The target is an N-acetyltransferase domain-containing protein from the PVC group.

Target sequence: MKVLIKEELTSEEEVALLSLFEESFGCKMSSVTFLRSVVSVIWVEHDEVGLCGAALVERQVNQNYLSKFAVMPMVRGDGVAKLMWETLCDTHASFFWRARAGNPFSAWYMRRSDGCERDDQWSVFWHGLASEDTGDVVAYARMRPRDFIS

Starting minibinder: MSFVPKEVEVNGVTYEFFPLESPSDLFSYEDLKEAGATPISKIGDQVIFYAEDELWLQKDGNYYVKKR

In silico complex, binder last:
């Protein structure tokens, strides 16, 4: 396993990344416009298959938004997700993310967050943010369109 | 295009597809325990577990919640 931090992607890397997300989420993507906002990708390569995990960080509302975090099914349980999270925290002092209300991993997200705001649709979590910045990130996360066709 | 069933039935229990739609950490059996889930059974890629006071099925990389 090799972990890379990418600030720019080639066209081939973008295709591989979109394929990873569709396989990992079980859904087709409705939009790829989020790629224009990406400032950092934590990229995990498997020696035999190539890209097997990725975390995408966008710059939104003057904060780091963790918009996608995916691991290929074939390598789940191999510690890739944990390694990616540790690398994310080492690379970015602060970031926020959202999850659907009722997401089965809510406790995991809570343990890794400094705070959370919930409504009927979304739970918004953050790490490393100053308290005065949380209002803007919560508003953004609640209003951000879905990237997938459901 | 991959087909993802809207519903899956296991041992007389029906589960509905739950699209995650956010940072997805698609977890192993051990990672489900760390997430606060209570795994009940595991057969290949199929795991039945409790989380967030609901019964869940993980199958083929997808998550399904028990239909009420």
């Amino acid at each position: 396993m090799k972990v890379l931090i990418k600030e720019e992607l080639t066209s081939e890397e973008e295709v591989a990344l979109l394929s990873l997300f569709e396989e990992s989420f079980g859904c087709k993507m409705s939009s790829v416009t989020f790629l224009r906002s990406v400032v950092s990708v934590i990229w995990v390569e498997h020696d035999e298959v190539g890209l097997c995990g990725a975390a995408l960080v966008e710059r939104q509302v003057n904060q780091n938004y963790l918009s996608k975090f995916a691991v290929m099914p074939m390598v789940r349980g191999d510690g890739v997700a944990k390694l990616m999270w540790e690398t994310l925290c080492d690379t970015h002092a602060s970031f926020f993310w959202r999850a659907r209300a009722g997401n089965p991993f809510s406790a995991w997200y809570m343990r890794r967050s400094d705070g959370c705001e919930r409504d009927d649709q979304w739970s918004v979590f953050w790490h490393g943010l100053a308290s005065e910045d949380t209002g803007d990130v919560v508003a953004y996360a609640r209003m951000r369109p879905r990237d997938f066709i459901s | 295009m991959s087909f993802v069933p809207k519903e899956v039935e296991v041992n007389g229990v029906t589960y509905e597809f739950f699209p995650l739609e956010s940072p997805s950490d698609l977890f192993s059996y051990e990672d489900l325990k760390e997430a606060g889930a209570t795994p009940i059974s595991k057969i290949g890629d199929q795991v039945i577990f409790y989380a967030e006071d609901e019964l869940w099925l993980q199958k083929d990389g997808n998550y399904y919640v028990k239909k009420r």

Nothing here was measured: every structure and outcome comes from a prediction model.

Q: What happens with L20N+E52F? The binder's loop residues Leu20 and Glu52 touch the target, the first at Phe105 and the second at Pro104 and Ser106.

A: The variant is predicted to bind worse, and it finds no reliable pose. Losing a greasy contact or adding a bulky ring could each be responsible. The starting design remains the incumbent, the best so far, on which each step builds.

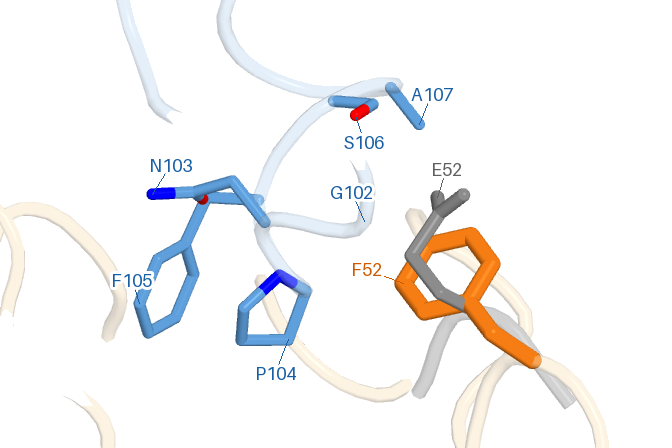
E52F near target Pro104, Phe105 and Ser106, with the old side chain gray, the new one orange and target residues blue. Each close-up shows one of several predicted models, with close polar atoms joined by dashes; some don't hold up in repeat predictions, and the text doesn't count them.

Q: How does A51L fare, on a binder strand where alanine rests against target Pro104?

A: Predicted binding is reduced, and the replacement is dropped. The model cannot place the binder with confidence, perhaps because there is room for a methyl group here but not for leucine.

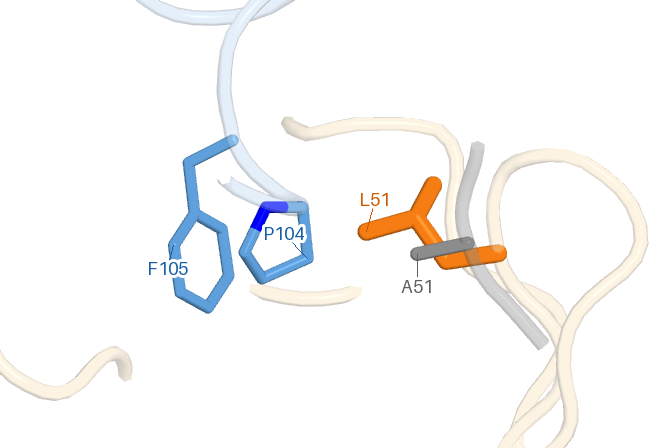
A51L beside target Pro104 and Phe105.

Q: What about L32F+E34K in the binder's helix? Leu32 contacts target Phe105, while the Glu34 backbone hydrogen-bonds to target Arg111.

A: The pair is computed to be unfavorable and is discarded. The docking becomes uncertain. Phenylalanine may crowd the target's ring, or lysine may be repelled by the arginine.

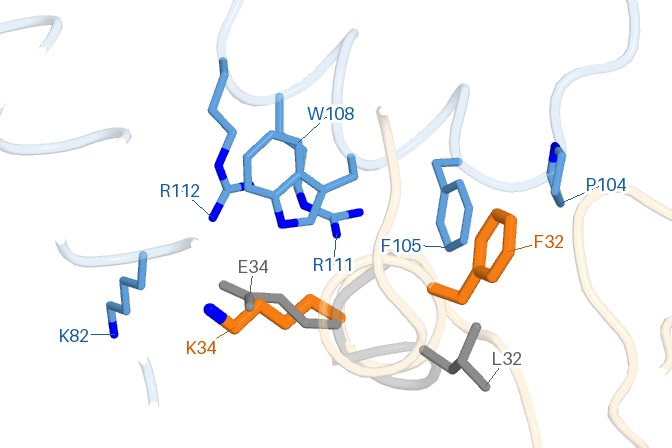
L32F+E34K laid onto the earlier pose, near target Phe105, Trp108 and Arg111.

Q: Both binder Leu20 and Leu32 lean on target Phe105. What does L20V+L32F do?

A: This variant is expected to be a weaker binder, so both leucines stay. No dependable pose emerges. Both new side chains are hydrophobic, which suggests that shape matters as well as greasiness.

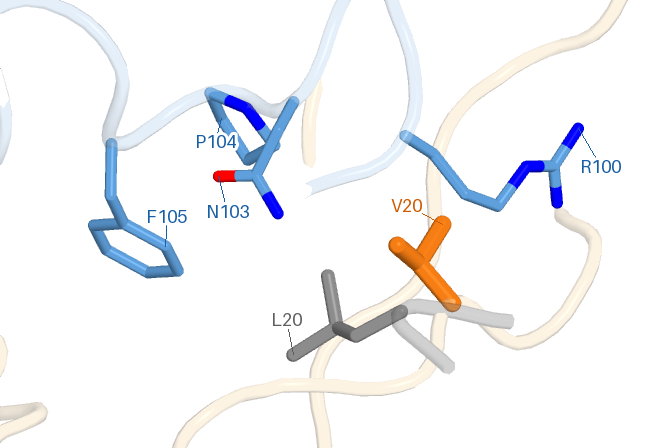
L20V laid onto the earlier pose, near target Asn103, Pro104 and Phe105.

Q: What comes of P19I+Y63L? Binder Pro19, in a loop, only grazes target Cys27 and Arg100, while Tyr63, on a strand, lies against target Phe105.

A: The design is predicted to bind more weakly and is set aside. Its placement is unresolved. Removing an aromatic partner for Phe105 is one possible cost, though the loop replacement could also contribute.

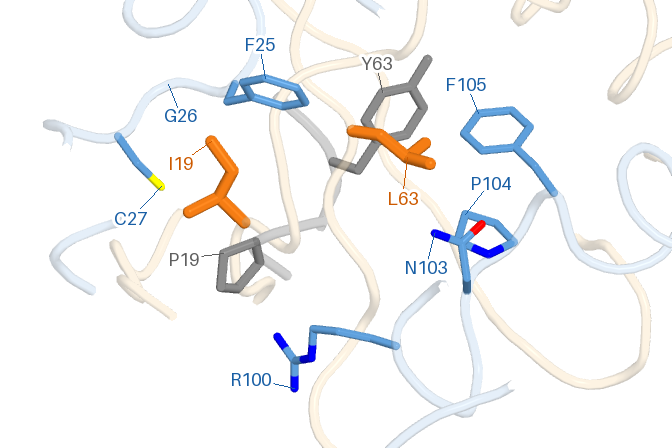
P19I+Y63L laid onto the earlier pose, with target Cys27, Arg100 and Phe105.

Q: How does F18V+F27R turn out? In the binder's long loop, Phe18 meets target Arg100 and Asn103, and Phe27 meets target Phe105 and Trp108.

A: Predicted binding is reduced, and the incumbent stands. The complex has no clear arrangement. Two rings go at once, and a charged arginine is probably a poor substitute against an aromatic patch.

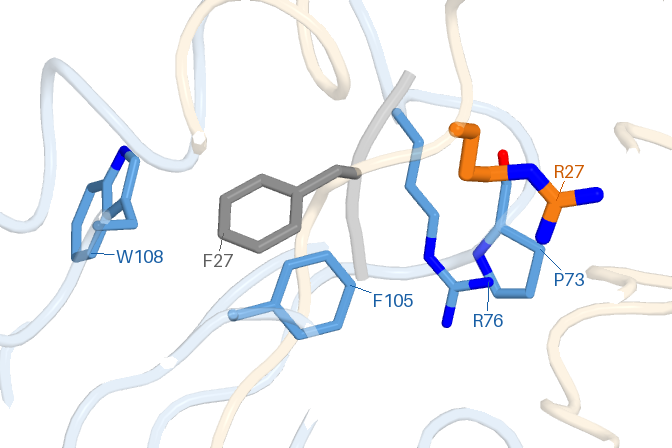
F27R laid onto the earlier pose, near target Phe105 and Trp108.

Q: And E34M+W56Y? Binder Glu34 has its backbone bond to target Arg111, and Trp56, on a strand, covers target Pro104.

A: These replacements are computed to be unfavorable and are not kept. Without a trustworthy pose, the cause is open: either the lost negative charge or the smaller ring over the proline might matter.

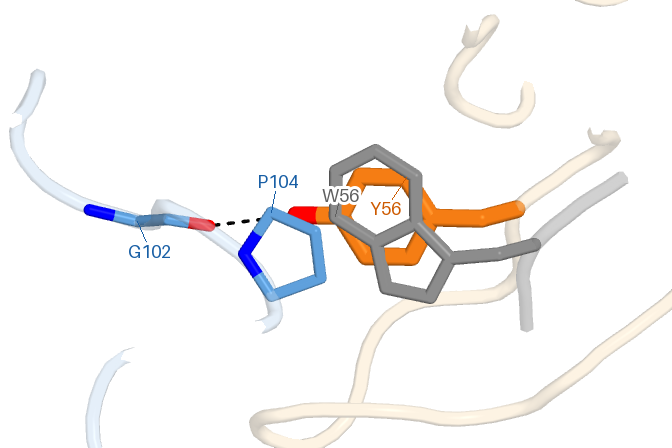
W56Y beside target Gly102 and Pro104.

Q: What is the effect of E21M+F27I, where binder loop residue Glu21 forms a salt bridge with target Arg146 and Phe27 touches target Phe105 and Trp108?

A: The variant is predicted to bind worse and is dropped. The model settles on no binding mode. Methionine cannot make a salt bridge and isoleucine has no ring, so either loss could explain it.

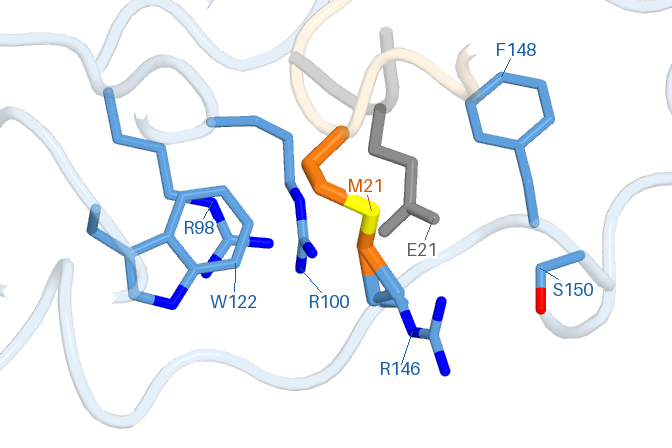
E21M among target Arg98, Arg100, Trp122 and Arg146.

Q: Binder Leu26, in the long loop, rests on target Arg76, while Asp31, in the helix, has no lasting target contact. How does L26K+D31Q do?

A: A weaker binder is expected, and the incumbent is unchanged. The pose is in doubt. Lysine would bring positive charge next to an arginine, a plausible penalty, but the helix replacement cannot be excluded.

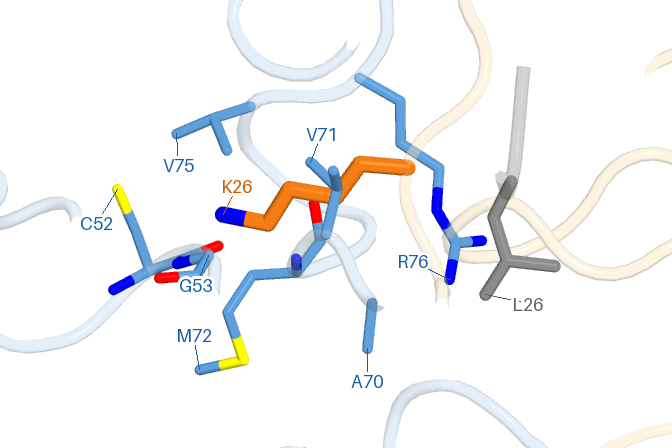
L26K laid onto the earlier pose, near target Val71, Val75 and Arg76.

Q: What does Y63F do where the binder's tyrosine meets target Phe105?

A: Predicted binding is essentially unchanged, so the incumbent keeps its tyrosine. Phenylalanine makes the same contact, suggesting that the hydroxyl adds little.

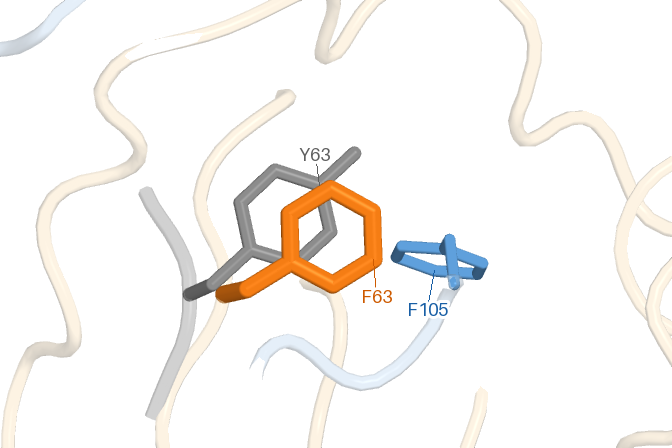
Y63F next to target Phe105.

Q: What follows from E21R+A35P? Binder Glu21 pairs with target Arg146, and Ala35, in the helix, sits against target Phe105 and Trp108.

A: The combination is predicted to bind more weakly and is discarded. No convincing complex forms in the model. Charge reversal removes the salt bridge, and proline may distort the helix.

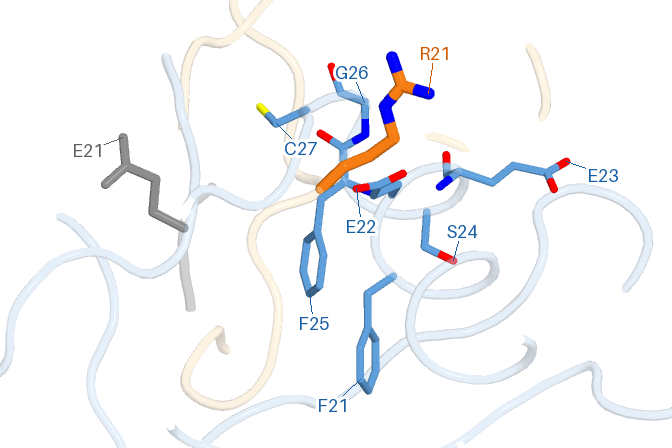
E21R laid onto the earlier pose, with target Glu22, Glu23 and Phe25.

Q: How does N62K fare, at a binder strand position where asparagine makes no consistent contact with the target?

A: Predicted binding is greatly improved, and this becomes the incumbent. Lys62 hydrogen-bonds to the backbone of target Glu23 and lies along target Phe25 and Gly26. Its length probably lets it reach the end of a target helix, where exposed carbonyls suit a positive charge. Elsewhere, binder Phe18 gains contact with target Gly102, binder Pro19 with target Cys27, and binder Ser22 bonds to target Asn103.

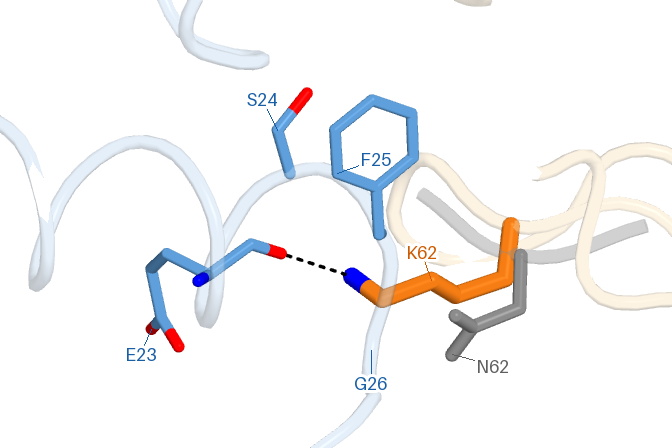
N62K with target Glu23, Ser24, Phe25 and Gly26.

Q: What about D25F+L26F in the long loop? In the incumbent, binder Asp25 merely brushes the target around Phe69, and Leu26 touches target Pro73.

A: The pair is predicted to bind better and is carried forward. Binder Phe25 nestles among target Phe69, Trp85, Trp108 and Tyr109, while binder Phe26 lies on target Arg76. An aromatic pocket likely suits a ring better than a carboxylate, although the two replacements share the credit. Binder Ser22 also trades its bond to target Asn103 for one to the target Phe69 backbone.

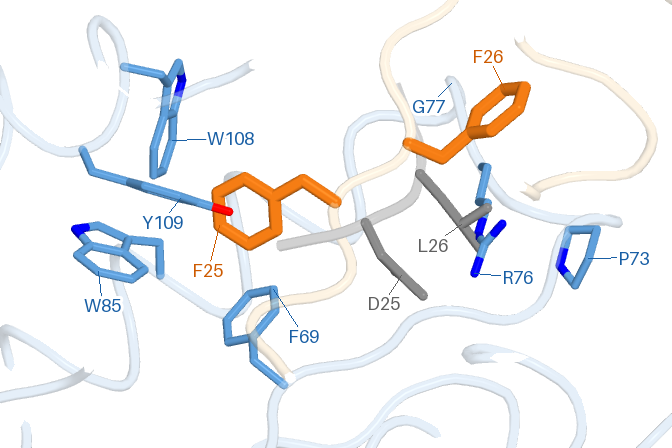
D25F+L26F with target Phe69, Arg76, Trp85, Trp108 and Tyr109.

Q: What happens with S24I+Y29E? Binder loop residue Ser24 touches target Phe25 and Ala70 and shares a backbone hydrogen bond with target Phe69. Binder Tyr29, in the helix, has no regular target contact.

A: The variant is expected to be a much weaker binder and is dropped. Ile24 keeps the backbone bond and touches target Ser24 and Phe25, while Glu29 makes no steady contact. However, binder Ser22, Phe26 and Phe27 lose their links to target Phe69, Arg76 and Trp108, respectively. The branched side chain may displace the loop, or losing Tyr29 may unsettle the binder itself.

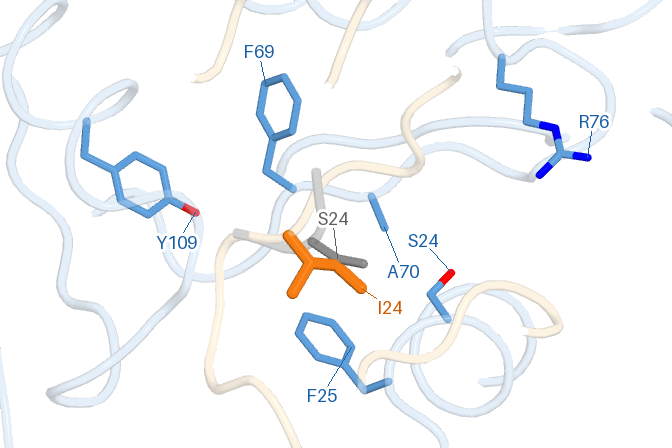
S24I among target Ser24, Phe25, Phe69 and Ala70.

Q: How does P19Q+L20V turn out? Binder Pro19 now contacts target Cys27 and bonds through its backbone to target Arg100, while Leu20 touches target Phe25 and Pro104.

A: Predicted binding is sharply reduced, so the incumbent holds. The binder's position becomes uncertain. Polar glutamine may suit this spot poorly, or valine may be too short. All three variants replacing Leu20 have fared worse, though each carried a second change.

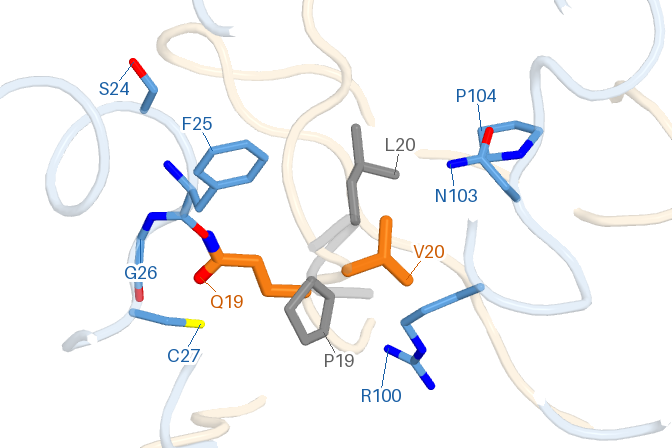
P19Q+L20V laid onto the earlier pose, near target Phe25, Cys27, Arg100 and Pro104.

Q: What comes of P19L+P23L in the same loop? Binder Pro19 contacts target Cys27 and Arg100. Pro23 touches target Phe69, Trp97 and Tyr109, with a backbone bond to that tyrosine.

A: This design is predicted to bind more tightly and becomes the incumbent. Leu19 keeps the proline's contacts and adds target Phe25 and Phe148. Leu23 loses the hydrogen bond but reaches target Leu66 and Trp85 as well. Binder Glu21 and Ser22 gain hydrogen bonds to target Lys68, Phe69 and Arg98, while binder Met1 loses contacts. The leucines probably fill hydrophobic space and let the backbone adjust, but their effects cannot be separated.

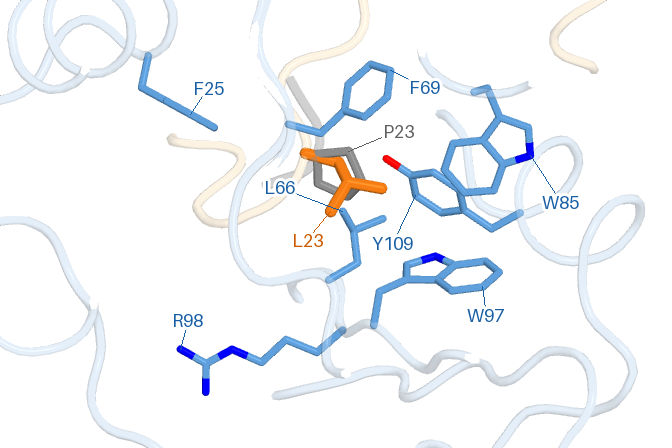
P23L among target Leu66, Phe69, Trp85, Trp97 and Tyr109.

Q: What does E21Y+G61K do? Besides its salt bridge to target Arg146, binder Glu21 contacts target Lys68, Arg100 and Trp122. Binder Gly61, in a loop, bonds through its backbone to target Arg76.

A: The pair is computed to be strongly unfavorable and is discarded. Tyr21 retains only the Arg100 contact. Lys61 gives up the Arg76 bond, touches target Pro73 and forms a salt bridge with target Glu23. Binder Leu19, Ser22 and Leu23 each lose a contact too. The new salt bridge apparently cannot offset these losses.

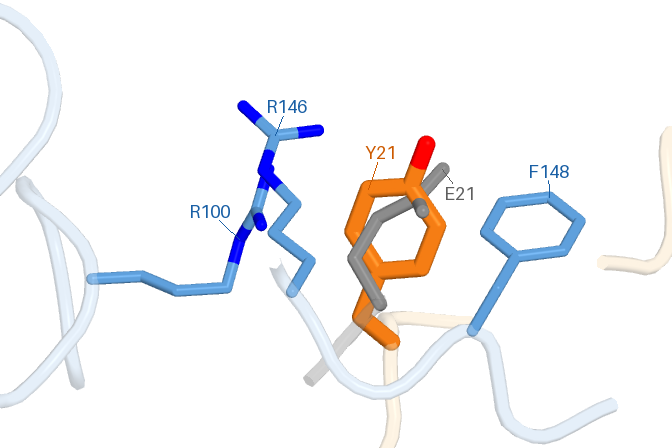
E21Y near target Arg100, Arg146 and Phe148, with the old binder laid onto the new pose.

Q: How does E34R fare in the binder's helix, where the glutamate's backbone bonds to target Arg111?

A: It is predicted to bind far worse and is not kept. The backbone bond survives, but binder Leu23 loses target Trp85, and binder Ser24 loses target Ser24 and Ala70. The local contact does not explain so large a drop. A negative charge may be preferred near Arg111, which would also fit the paired lysine and methionine variants.

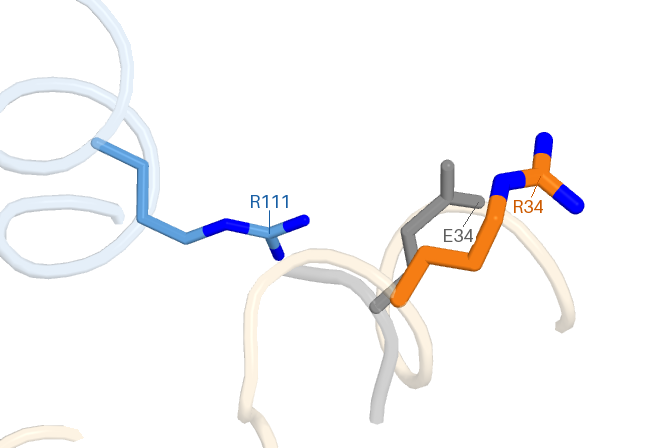
E34R beside target Arg111.

The best design overall carries P19L+P23L+D25F+L26F+N62K. It is predicted to bind far better than the start, with a confidently modelled interface.

Final sequence: MSFVPKEVEVNGVTYEFFLLESLSFFFSYEDLKEAGATPISKIGDQVIFYAEDELWLQKDGKYYVKKR

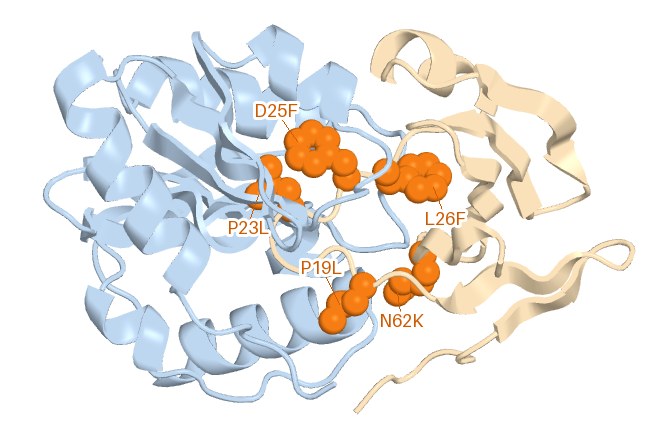
The final complex, with the target pale blue, the binder pale orange and the side chains that differ from the start as orange spheres.

The predictions favor a binder whose long loop fills the target's hydrophobic pocket around Phe69, Trp85, Trp97 and Tyr109, using leucine at binder position 23 and phenylalanine at 25. Alongside them go leucines at 19 and 20 against target Phe25, and phenylalanine at 26 on target Arg76. The evidence for these comes from paired replacements, whereas lysine at binder position 62, reaching the target Glu23 backbone, gives a large predicted gain by itself.

The predictions also favor keeping binder Glu21 for target Arg146, and the serines at 22 and 24 that hydrogen-bond along the target's strands. Target Pro104 and Phe105 appear to want a closely fitted cover from binder Phe27, Leu32, Ala35, Phe49, Ala51, Trp56 and either tyrosine or phenylalanine at 63. The clearest things to avoid are leucine at binder position 51 and arginine at 34. More tentatively, avoid removing the acid at 21, the leucine at 20 or the ring at 27, or adding bulk at 24 or positive charge at 26.